# Tuning an antibody against a Bacillus ArsR/SmtB regulator

The target is a transcription factor of the ArsR/SmtB metalloregulator family, from the Bacillus cereus group. The site combines helical stretches, a loop and strands, with charged and hydrophobic side chains close together.

Target sequence: MSYIIQLIFHSRIQYGVGYMEWKKYERISRELRVFSHPVRISIIRELIRCEECSVTELCNILELSQSTISQHLWRLKSCNIVMSRRSENVRIYWACHAQVKQITAILMRG

The starting antibody Fv: VH: EVQLQESGPGLVKPGGSLSLSCAASGFTFSEYRMSWVRQTPERGLEWVAYIKMDGLSSYAPSTVKGRFTVSRDNAKNTLYLQMNSLTSEDTAVYYCAATDVVVGRHFDYWGQGTLVTVSS VL: DIQMTQSPASLSASVGDRVTITCRASENIENVLAWYQQKPGKSPKLLVYNADTLDEGVPSRFSGSGSGTDFSLTISSLQPEDFATYYCQHSWDNPYTFGSGTKLEIK

Structure prediction before any mutation:
Amino acid sequence: MSYIIQLIFHSRIQYGVGYMEWKKYERISRELRVFSHPVRISIIRELIRCEECSVTELCNILELSQSTISQHLWRLKSCNIVMSRRSENVRIYWACHAQVKQITAILMRG
Amino acid sequence: EVQLQESGPGLVKPGGSLSLSCAASGFTFSEYRMSWVRQTPERGLEWVAYIKMDGLSSYAPSTVKGRFTVSRDNAKNTLYLQMNSLTSEDTAVYYCAATDVVVGRHFDYWGQGTLVTVSS
Amino acid sequence: DIQMTQSPASLSASVGDRVTITCRASENIENVLAWYQQKPGKSPKLLVYNADTLDEGVPSRFSGSGSGTDFSLTISSLQPEDFATYYCQHSWDNPYTFGSGTKLEIK
């Protein structure tokens, strides 16, 4: 662990924020940054509605290119917001992050 | 309080048909995936079918595909299972189960179960 | 089809014991695994989902672990009400399948 990282950790303890709690804030911040994009929000909404979809299905529904959808799915998967499996010759995606799904549902109703 | 109540027990001869229903309350039925799961002492728990929230897509394992049809009526908060061409291997307790797709893909709620007996 | 191999088939333990039940999937299911408890004459009840997440209201003495193909359920201090049969189940791909169950008997 670098000296700078250790200093950041010590400073957070001094302000009443524990090391483990700060790691939680960092994780949530990454998730929110990945969430906050119109294409990624729309993908998450469609995966809630259809429960699981292929890339081709998402492209058809959202009227976006396969390369665009695939890039955004990769970003969502890297933060564990979506999962995928291979089924026969297609890759099937679903939204797997309960809190992100709940936030999406709330925002889409308002 | 969530409640899932399957129709009463059934006795049917081999080759016959039987319809099961499951009445649901205490949650927004149209936002849940609904499933049938059956159980015997010999084979344990076996997934029988599920149907997506909108009632348009359903899935079943090869053991019952073509013989069993799952459907739902979101206006009546009711899940159905039509079982045809029954054999003694279909004798089991049948459970209605619900999945909150916002939480996960597991069975969050289960009914009390209803016994289906296929016997000559 | 993905097969779930659960062990042991049965076990006996005393109140206060630590017990561990295992479940192995025939292929990688990442963390898409649940554990259920079933008492005689009752329907199954969810304990753990996503391999390690306790359902609301489940006592903290229960814990799940594992990913990929190897999973376990641990009861850290066995209580008399834990007499039941325990099942693992995946919802990775169709068909969803269950383990054969582990019957836990309290001495």
């Amino acid at each position: 662990m670098s000296y700078i990282i250790q200093l950041i950790f010590h400073s957070r303890i001094q302000y009443g924020v524990g090391y483990m709690e700060w790691k939680k804030y960092e994780r949530i911040s990454r998730e929110l940054r990945v969430f906050s994009h119109p294409v990624r929000i729309s993908i998450i909404r469609e995966l809630i509605r259809c429960e699981e979809c292929s890339v081709t299905e998402l492209c058809n529904i959202l009227e976006l290119s396969q390369s665009t959808i695939s890039q955004h799915l990769w970003r969502l998967k890297s933060c564990n917001i979506v999962m995928s499996r291979r089924s026969e010759n297609v890759r099937i995606y679903w939204a797997c992050h309960a809190q992100v799904k709940q936030i999406t549902a709330i925002l889409m109703r308002g | 309080e969530v409640q899932l109540q399957e129709s009463g027990p059934g006795l049917v001869k081999p080759g016959g048909s039987l319809s099961l229903s499951c009445a649901a309350s205490g949650f927004t039925f149209s936002e849940y995936r609904m499933s049938w799961v059956r159980q015997t002492p010999e084979r344990g728990l076996e997934w029988v079918a599920y149907i997506k929230m909108d009632g348009l897509s359903s899935y079943a394992p090869s053991t019952v595909k073509g013989r069993f049809t799952v459907s739902r009526d979101n206006a009546k908060n009711t899940l159905y299972l039509q079982m045809n061409s029954l054999t003694s291997e279909d004798t089991a307790v049948y459970y209605c189960a619900a999945t909150d797709v916002v939480v996960g893909r597991h069975f969050d709620y289960w009914g009390q179960g209803t016994l289906v007996t296929v016997s000559s | 089809d993905i097969q779930m191999t659960q062990s042991p088939a049965s076990l006996s333990a005393s109140v206060g014991d630590r017990v561990t039940i295992t479940c192995r999937a025939s292929e990688n299911i990442e963390n898409v695994l649940a554990w259920y408890q079933q008492k005689p004459g009752k329907s199954p009840k969810l304990l753990v989902y996503n391999a390690d997440t306790l359902d609301e209201g489940v006592p903290s003495r229960f814990s799940g672990s594992g990913s990929g193909t190897d999973f376990s359920l641990t009861i850290s201090s066995l209580q008399p009400e834990d007499f039941a049969t325990y099942y693992c189940q995946h919802s990775w791909d169709n068909p969803y399948t269950f383990g054969s169950g582990t019957k836990l008997e309290i001495k």

Numbering runs sequentially along each chain, not by an antibody scheme, and binder residues are marked VH or VL. All structures and outcomes here are computed predictions, untested by experiment. Each round makes one substitution in the current lead, initially the starting design.

## VL Trp92→Ser

VL Trp92, in CDR-L3, rests against target Arg85 and Trp94 and makes a backbone hydrogen bond to Arg85. Does the serine variant retain less affinity than the current lead?

Yes, it is predicted to retain far less, and no reliable binding pose emerges. Serine is presumably too small to replace the ring's broad contact with those side chains.

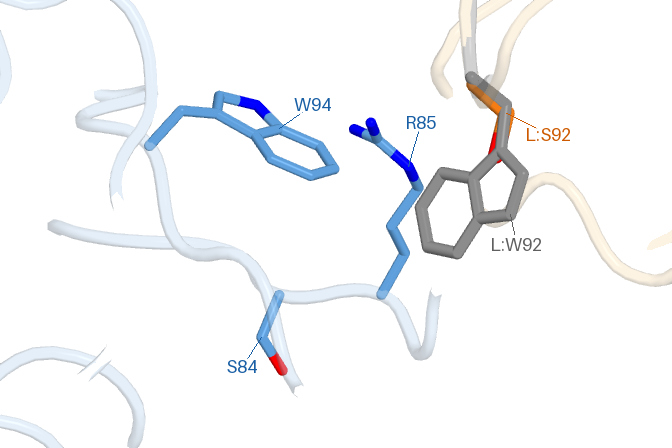
VL Trp92→Ser laid onto the earlier design's pose near target Ser84, Arg85 and Trp94, with the old side chain gray, the new one orange and target residues blue. Only one of the repeated predictions is pictured each time, with dashes for its possible hydrogen bonds; the text counts only contacts that most of the models share.

## VL Val32→Leu

VL Val32, in CDR-L1, touches target Met83. Could leucine cost the binder some of its grip?

Yes, the predicted grip loosens. Leucine meets target Trp94 instead, and VH Met53 loses its contacts with target Glu51. The longer side chain may nudge the whole antibody out of position.

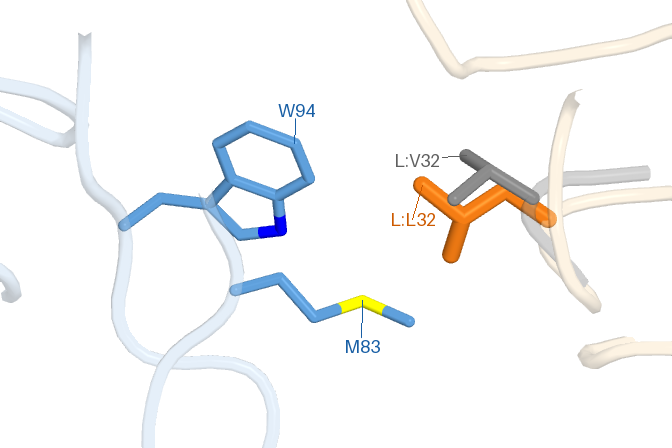
VL Val32→Leu with target Met83 and Trp94.

## VH Arg105→Tyr

VH Arg105, in CDR-H3, forms a salt bridge with target Glu52 and lies against Trp94, close to the like charge of Arg85. Does tyrosine reduce how well the binder holds on?

Yes, the modelled hold is reduced. Tyrosine keeps the Trp94 contact and hydrogen-bonds to the backbone of target Ala95, but the salt bridge is gone. VL Trp92 also trades target Arg85 and Trp94 for Met83. New hydrogen bonds from VH Lys52 and VH Tyr59 to target Glu52 apparently cannot compensate.

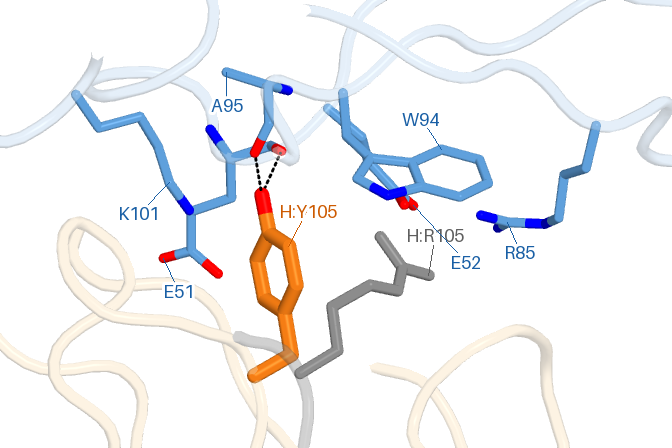
VH Arg105→Tyr with target Glu51, Glu52, Arg85, Trp94, Ala95 and Lys101.

## VH Gly104→Pro

VH Gly104, in CDR-H3, only grazes target Lys101. How does proline change affinity?

It probably lowers it sharply, as the model finds no convincing pose. So light a contact explains little, but proline restricts the backbone and may prevent a loop shape that glycine allows.

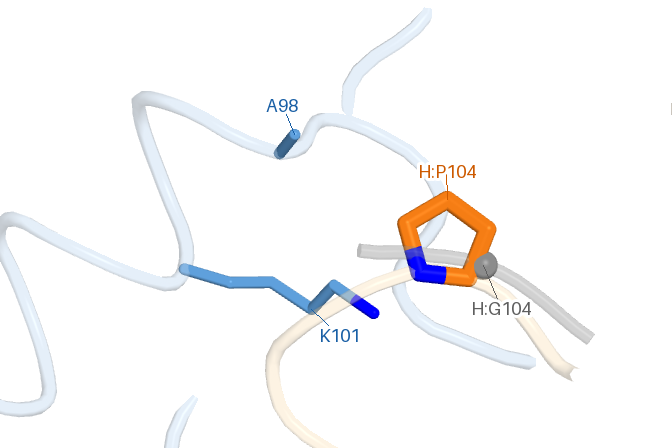
VH Gly104→Pro with target Ala98 and Lys101.

## VH Arg105→Leu

VH Arg105 still bridges to target Glu52 and touches Trp94. With leucine here, is binding increased, decreased or unchanged?

Greatly decreased in the prediction, with no dependable pose. Both replacements remove the positive charge, which likely matters beside Glu52. Leucine may fare worse than tyrosine because it also lacks a ring and a hydrogen-bonding tip.

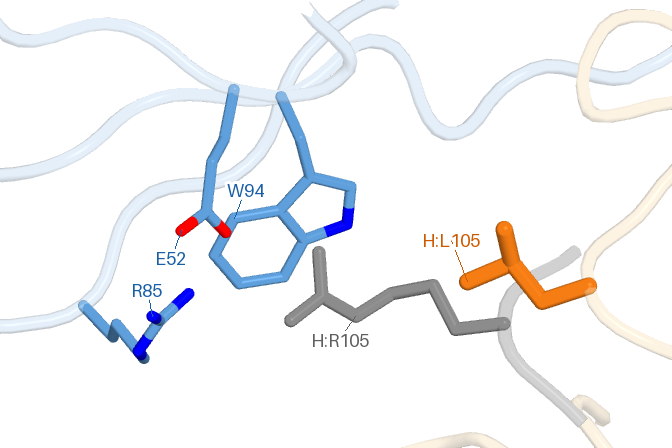
VH Arg105→Leu with target Glu52, Arg85 and Trp94.

## VH Arg33→Lys

VH Arg33, in CDR-H1, leans on target Glu51 and forms a salt bridge with it. Does the lysine variant retain less affinity?

No, it is predicted to hold more, and it becomes the current lead. Lysine keeps both interactions, and VH Arg105 now pairs with Glu51 too. The slimmer side chain may make room for that, apparently outweighing the Glu51 contacts lost by VH Lys52 and the VH Met53 backbone.

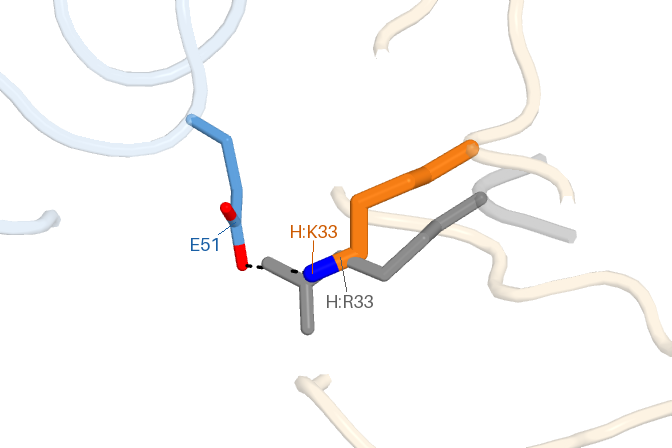
VH Arg33→Lys with target Glu51.

## VL Asp93→Ala

VL Asp93, in CDR-L3, sits against target Arg85 in a salt bridge. Could alanine cost the binder some grip?

Yes, the computed grip loosens. Alanine hardly reaches Arg85 and cannot balance its charge, the likely source of the loss.

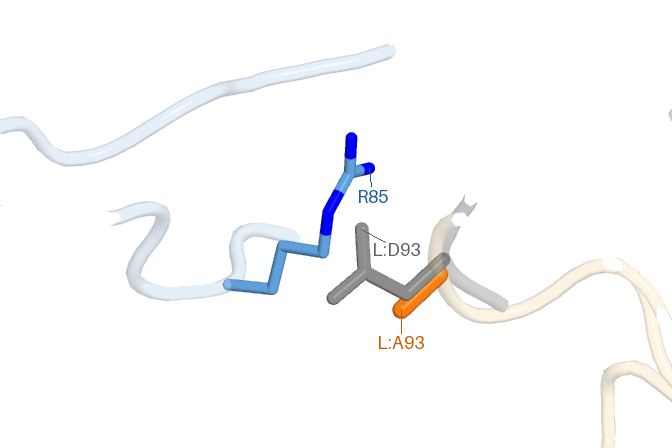
VL Asp93→Ala with target Arg85.

## VL Trp92→Phe

VL Trp92 covers target Arg85 and Trp94, with a backbone hydrogen bond to Arg85. Does phenylalanine weaken the binder's hold?

No, the predicted hold becomes firmer, and the substitution joins VH Lys33 in the current lead. Phenylalanine preserves those interactions, while VL Glu30 gains contact with target Met83. A smaller ring may offer the same flat face while letting the light chain settle closer.

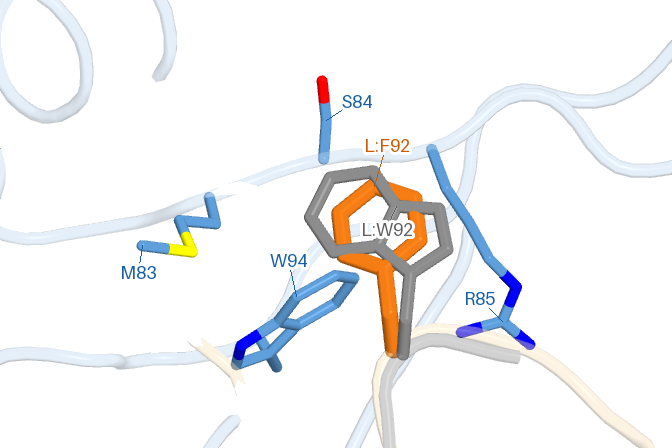
VL Trp92→Phe with target Met83, Ser84, Arg85 and Trp94.

## VL Phe92→Leu

VL Phe92 now makes those contacts with target Arg85 and Trp94. What does leucine do to affinity?

It probably lowers it a great deal, and no trustworthy pose remains. Together with serine, this suggests that the position needs an aromatic ring, which suits the flat groups of arginine and tryptophan. Hydrophobicity alone seems insufficient.

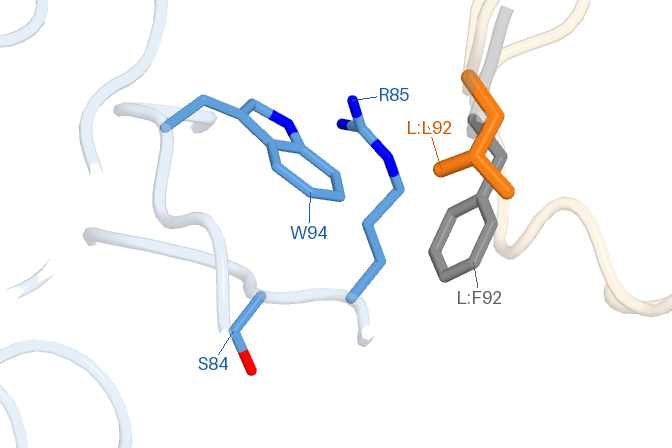
VL Phe92→Leu with target Ser84, Arg85 and Trp94.

## VH Gly104→Phe

VH Gly104 still only brushes target Lys101. Does phenylalanine increase binding, decrease it or leave it unchanged?

Predicted binding decreases steeply, without a settled pose. Two very different replacements now give the same result, suggesting that the loop needs glycine's backbone freedom, its small size, or both.

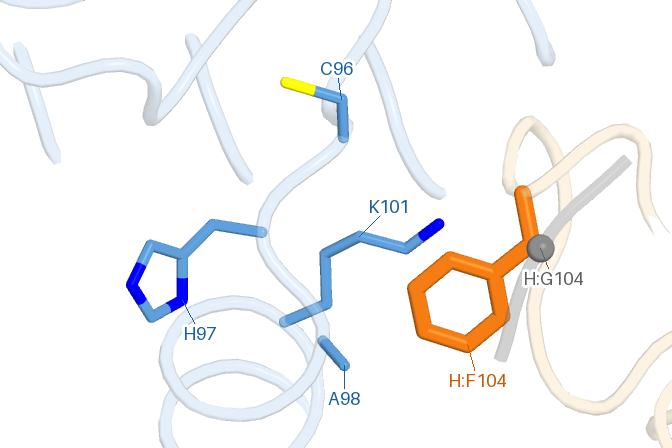
VH Gly104→Phe with target Cys96, His97, Ala98 and Lys101.

## VL Asn94→Phe

VL Asn94, in CDR-L3, makes only faint contact with target Glu52 and Arg85. Does the phenylalanine variant retain less affinity?

Yes, far less in the model. The ring touches the same residues just as faintly, so the contacts do not explain the drop. Asparagine might help shape the loop, or suit these charged surroundings better.

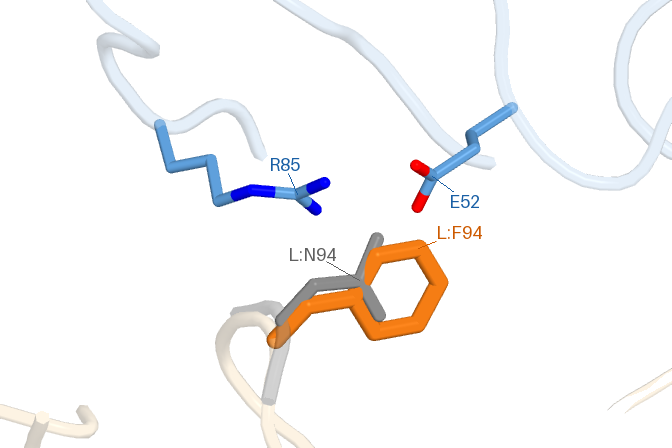
VL Asn94→Phe with target Glu52 and Arg85.

## VH Lys52→Arg

VH Lys52, in CDR-H2, hydrogen-bonds to the backbone of target Cys50 and Glu52. Could arginine loosen the grip?

Yes, it is expected to. Arginine touches Cys50 but loses those hydrogen bonds and approaches the positive charge of target Arg49. These costs seem to exceed the gains elsewhere, which include a salt bridge from VH Asp54 to Arg49.

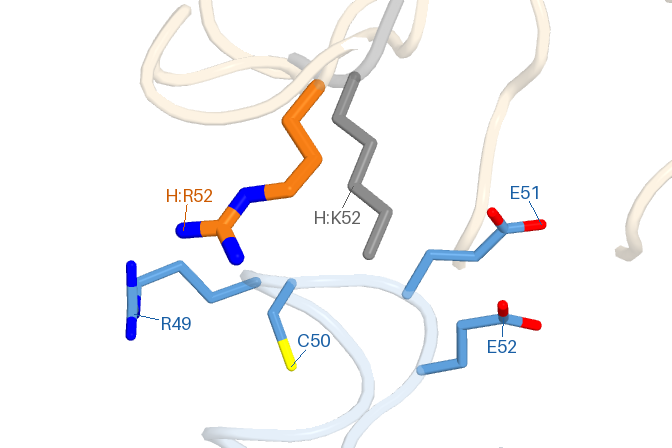
VH Lys52→Arg with target Arg49, Cys50, Glu51 and Glu52.

## VH Val102→Leu

VH Val102, in CDR-H3, nestles against target Lys101 and Gln102. Does leucine reduce how well the binder holds on?

No, the modelled hold strengthens, making this the current lead. Leucine contacts target Ile48, Lys101 and Ala105 and forms a backbone hydrogen bond to Gln102, while VL Phe92 adds target Met83. The extra length probably fills a hydrophobic patch between the helices that valine cannot span.

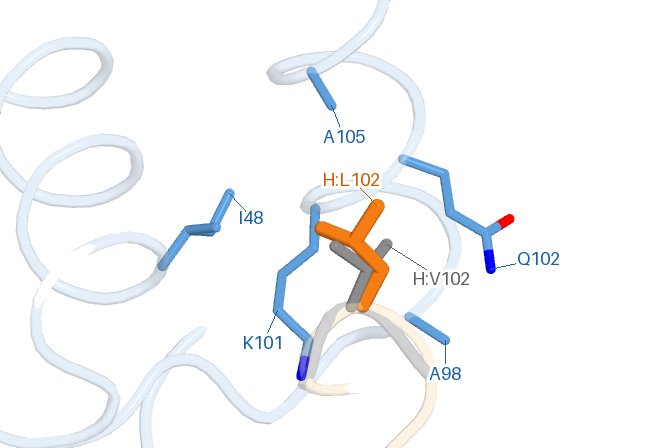
VH Val102→Leu with target Ile48, Ala98, Lys101, Gln102 and Ala105.

## VH Val101→Lys

VH Val101, in CDR-H3, makes a backbone hydrogen bond to target Lys101. How does lysine here change affinity?

It probably lowers it. The hydrogen bond survives and the new side chain reaches target Ile48, so no lost contact accounts for the result. A positive charge may be unwelcome beside hydrophobic Ile48 and the target's own lysine.

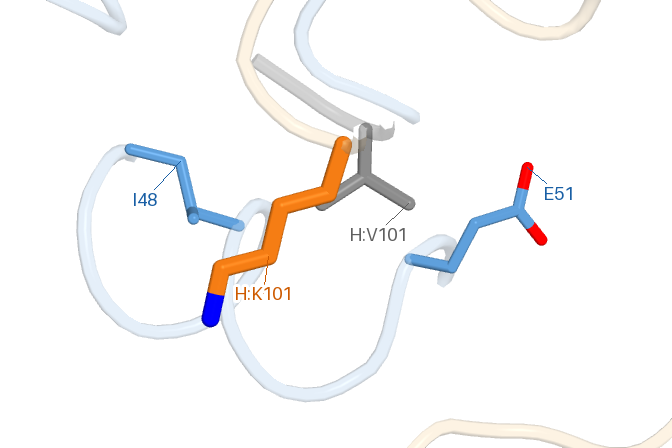
VH Val101→Lys with target Ile48 and Glu51.

## VH Tyr50→Val

VH Tyr50, in CDR-H2, just skims target Glu52. With valine, is binding increased, decreased or unchanged?

Essentially unchanged in the prediction, so the current lead keeps tyrosine. Valine makes no lasting target contact, and VL Phe92 loses its backbone hydrogen bond to target Arg85. The tyrosine ring apparently contributes little.

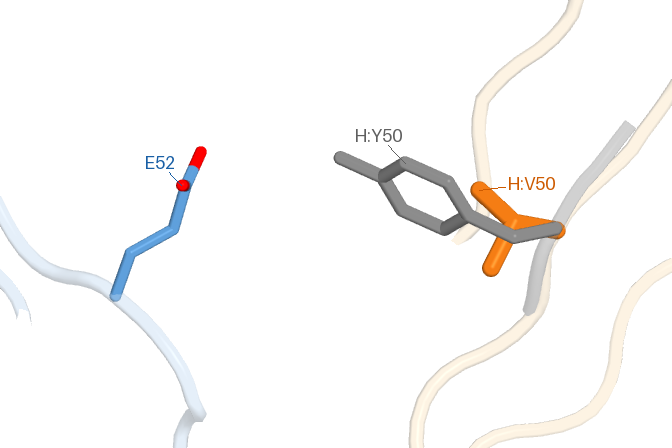
VH Tyr50→Val with target Glu52.

## VH Val103→Leu

VH Val103, in CDR-H3, lightly touches target Ala98, Lys101 and Gln102. Does the leucine variant retain less affinity?

No, it is predicted to retain about the same, and valine stays. Leucine is equally peripheral, so its extra bulk seems to find nothing to fill. VH Leu102 loses its hydrogen bond to target Gln102, and VL Phe92 its contact with target Met83, at no clear cost.

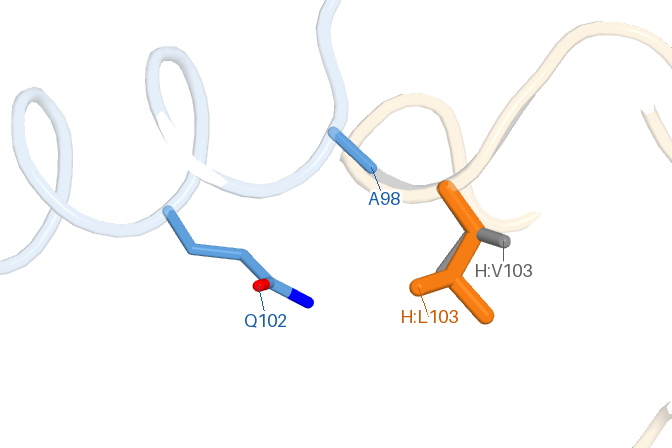
VH Val103→Leu with target Ala98 and Gln102.

## The resulting design

The best design carries VH Arg33→Lys, VL Trp92→Phe and VH Val102→Leu. It is predicted to bind far better than the start, with a confidently modelled interface.

Final sequence: VH: EVQLQESGPGLVKPGGSLSLSCAASGFTFSEYKMSWVRQTPERGLEWVAYIKMDGLSSYAPSTVKGRFTVSRDNAKNTLYLQMNSLTSEDTAVYYCAATDVLVGRHFDYWGQGTLVTVSS VL: DIQMTQSPASLSASVGDRVTITCRASENIENVLAWYQQKPGKSPKLLVYNADTLDEGVPSRFSGSGSGTDFSLTISSLQPEDFATYYCQHSFDNPYTFGSGTKLEIK

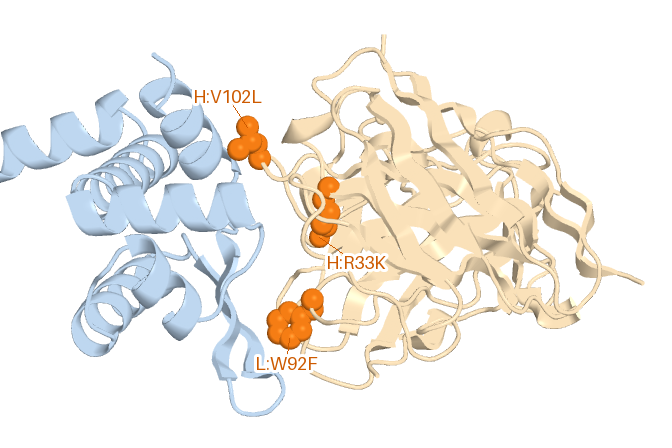
The whole final complex, with the target pale blue, the binder pale orange and side chains that differ from the start as orange spheres.

## What this target wants from a binder

The predictions favor positive charges around the target's acidic loop: VH Lys33 at Glu51, VH Arg105 at Glu51 and Glu52, and VH Lys52 at the backbone of Cys50 and Glu52. Shape matters as well as charge, since lysine is preferred to arginine at both VH 33 and VH 52.

On the target's strands, they favor an aromatic ring at VL 92 against Met83, Arg85 and Trp94, with phenylalanine the best tried. VL Asp93 supplies the negative partner for Arg85, and compact VL Val32 suits Met83. On the helices, they favor leucine at VH 102, reaching target Ile48 and Ala105.

They argue against a non-aromatic residue at VL 92, removing the charge at VH 105 or VL 93, and placing lysine at VH 101. VH 50 and VH 103 tolerate the substitutions tried, but light contact does not make a position free to change: the predictions strongly favor keeping VH Gly104 and VL Asn94.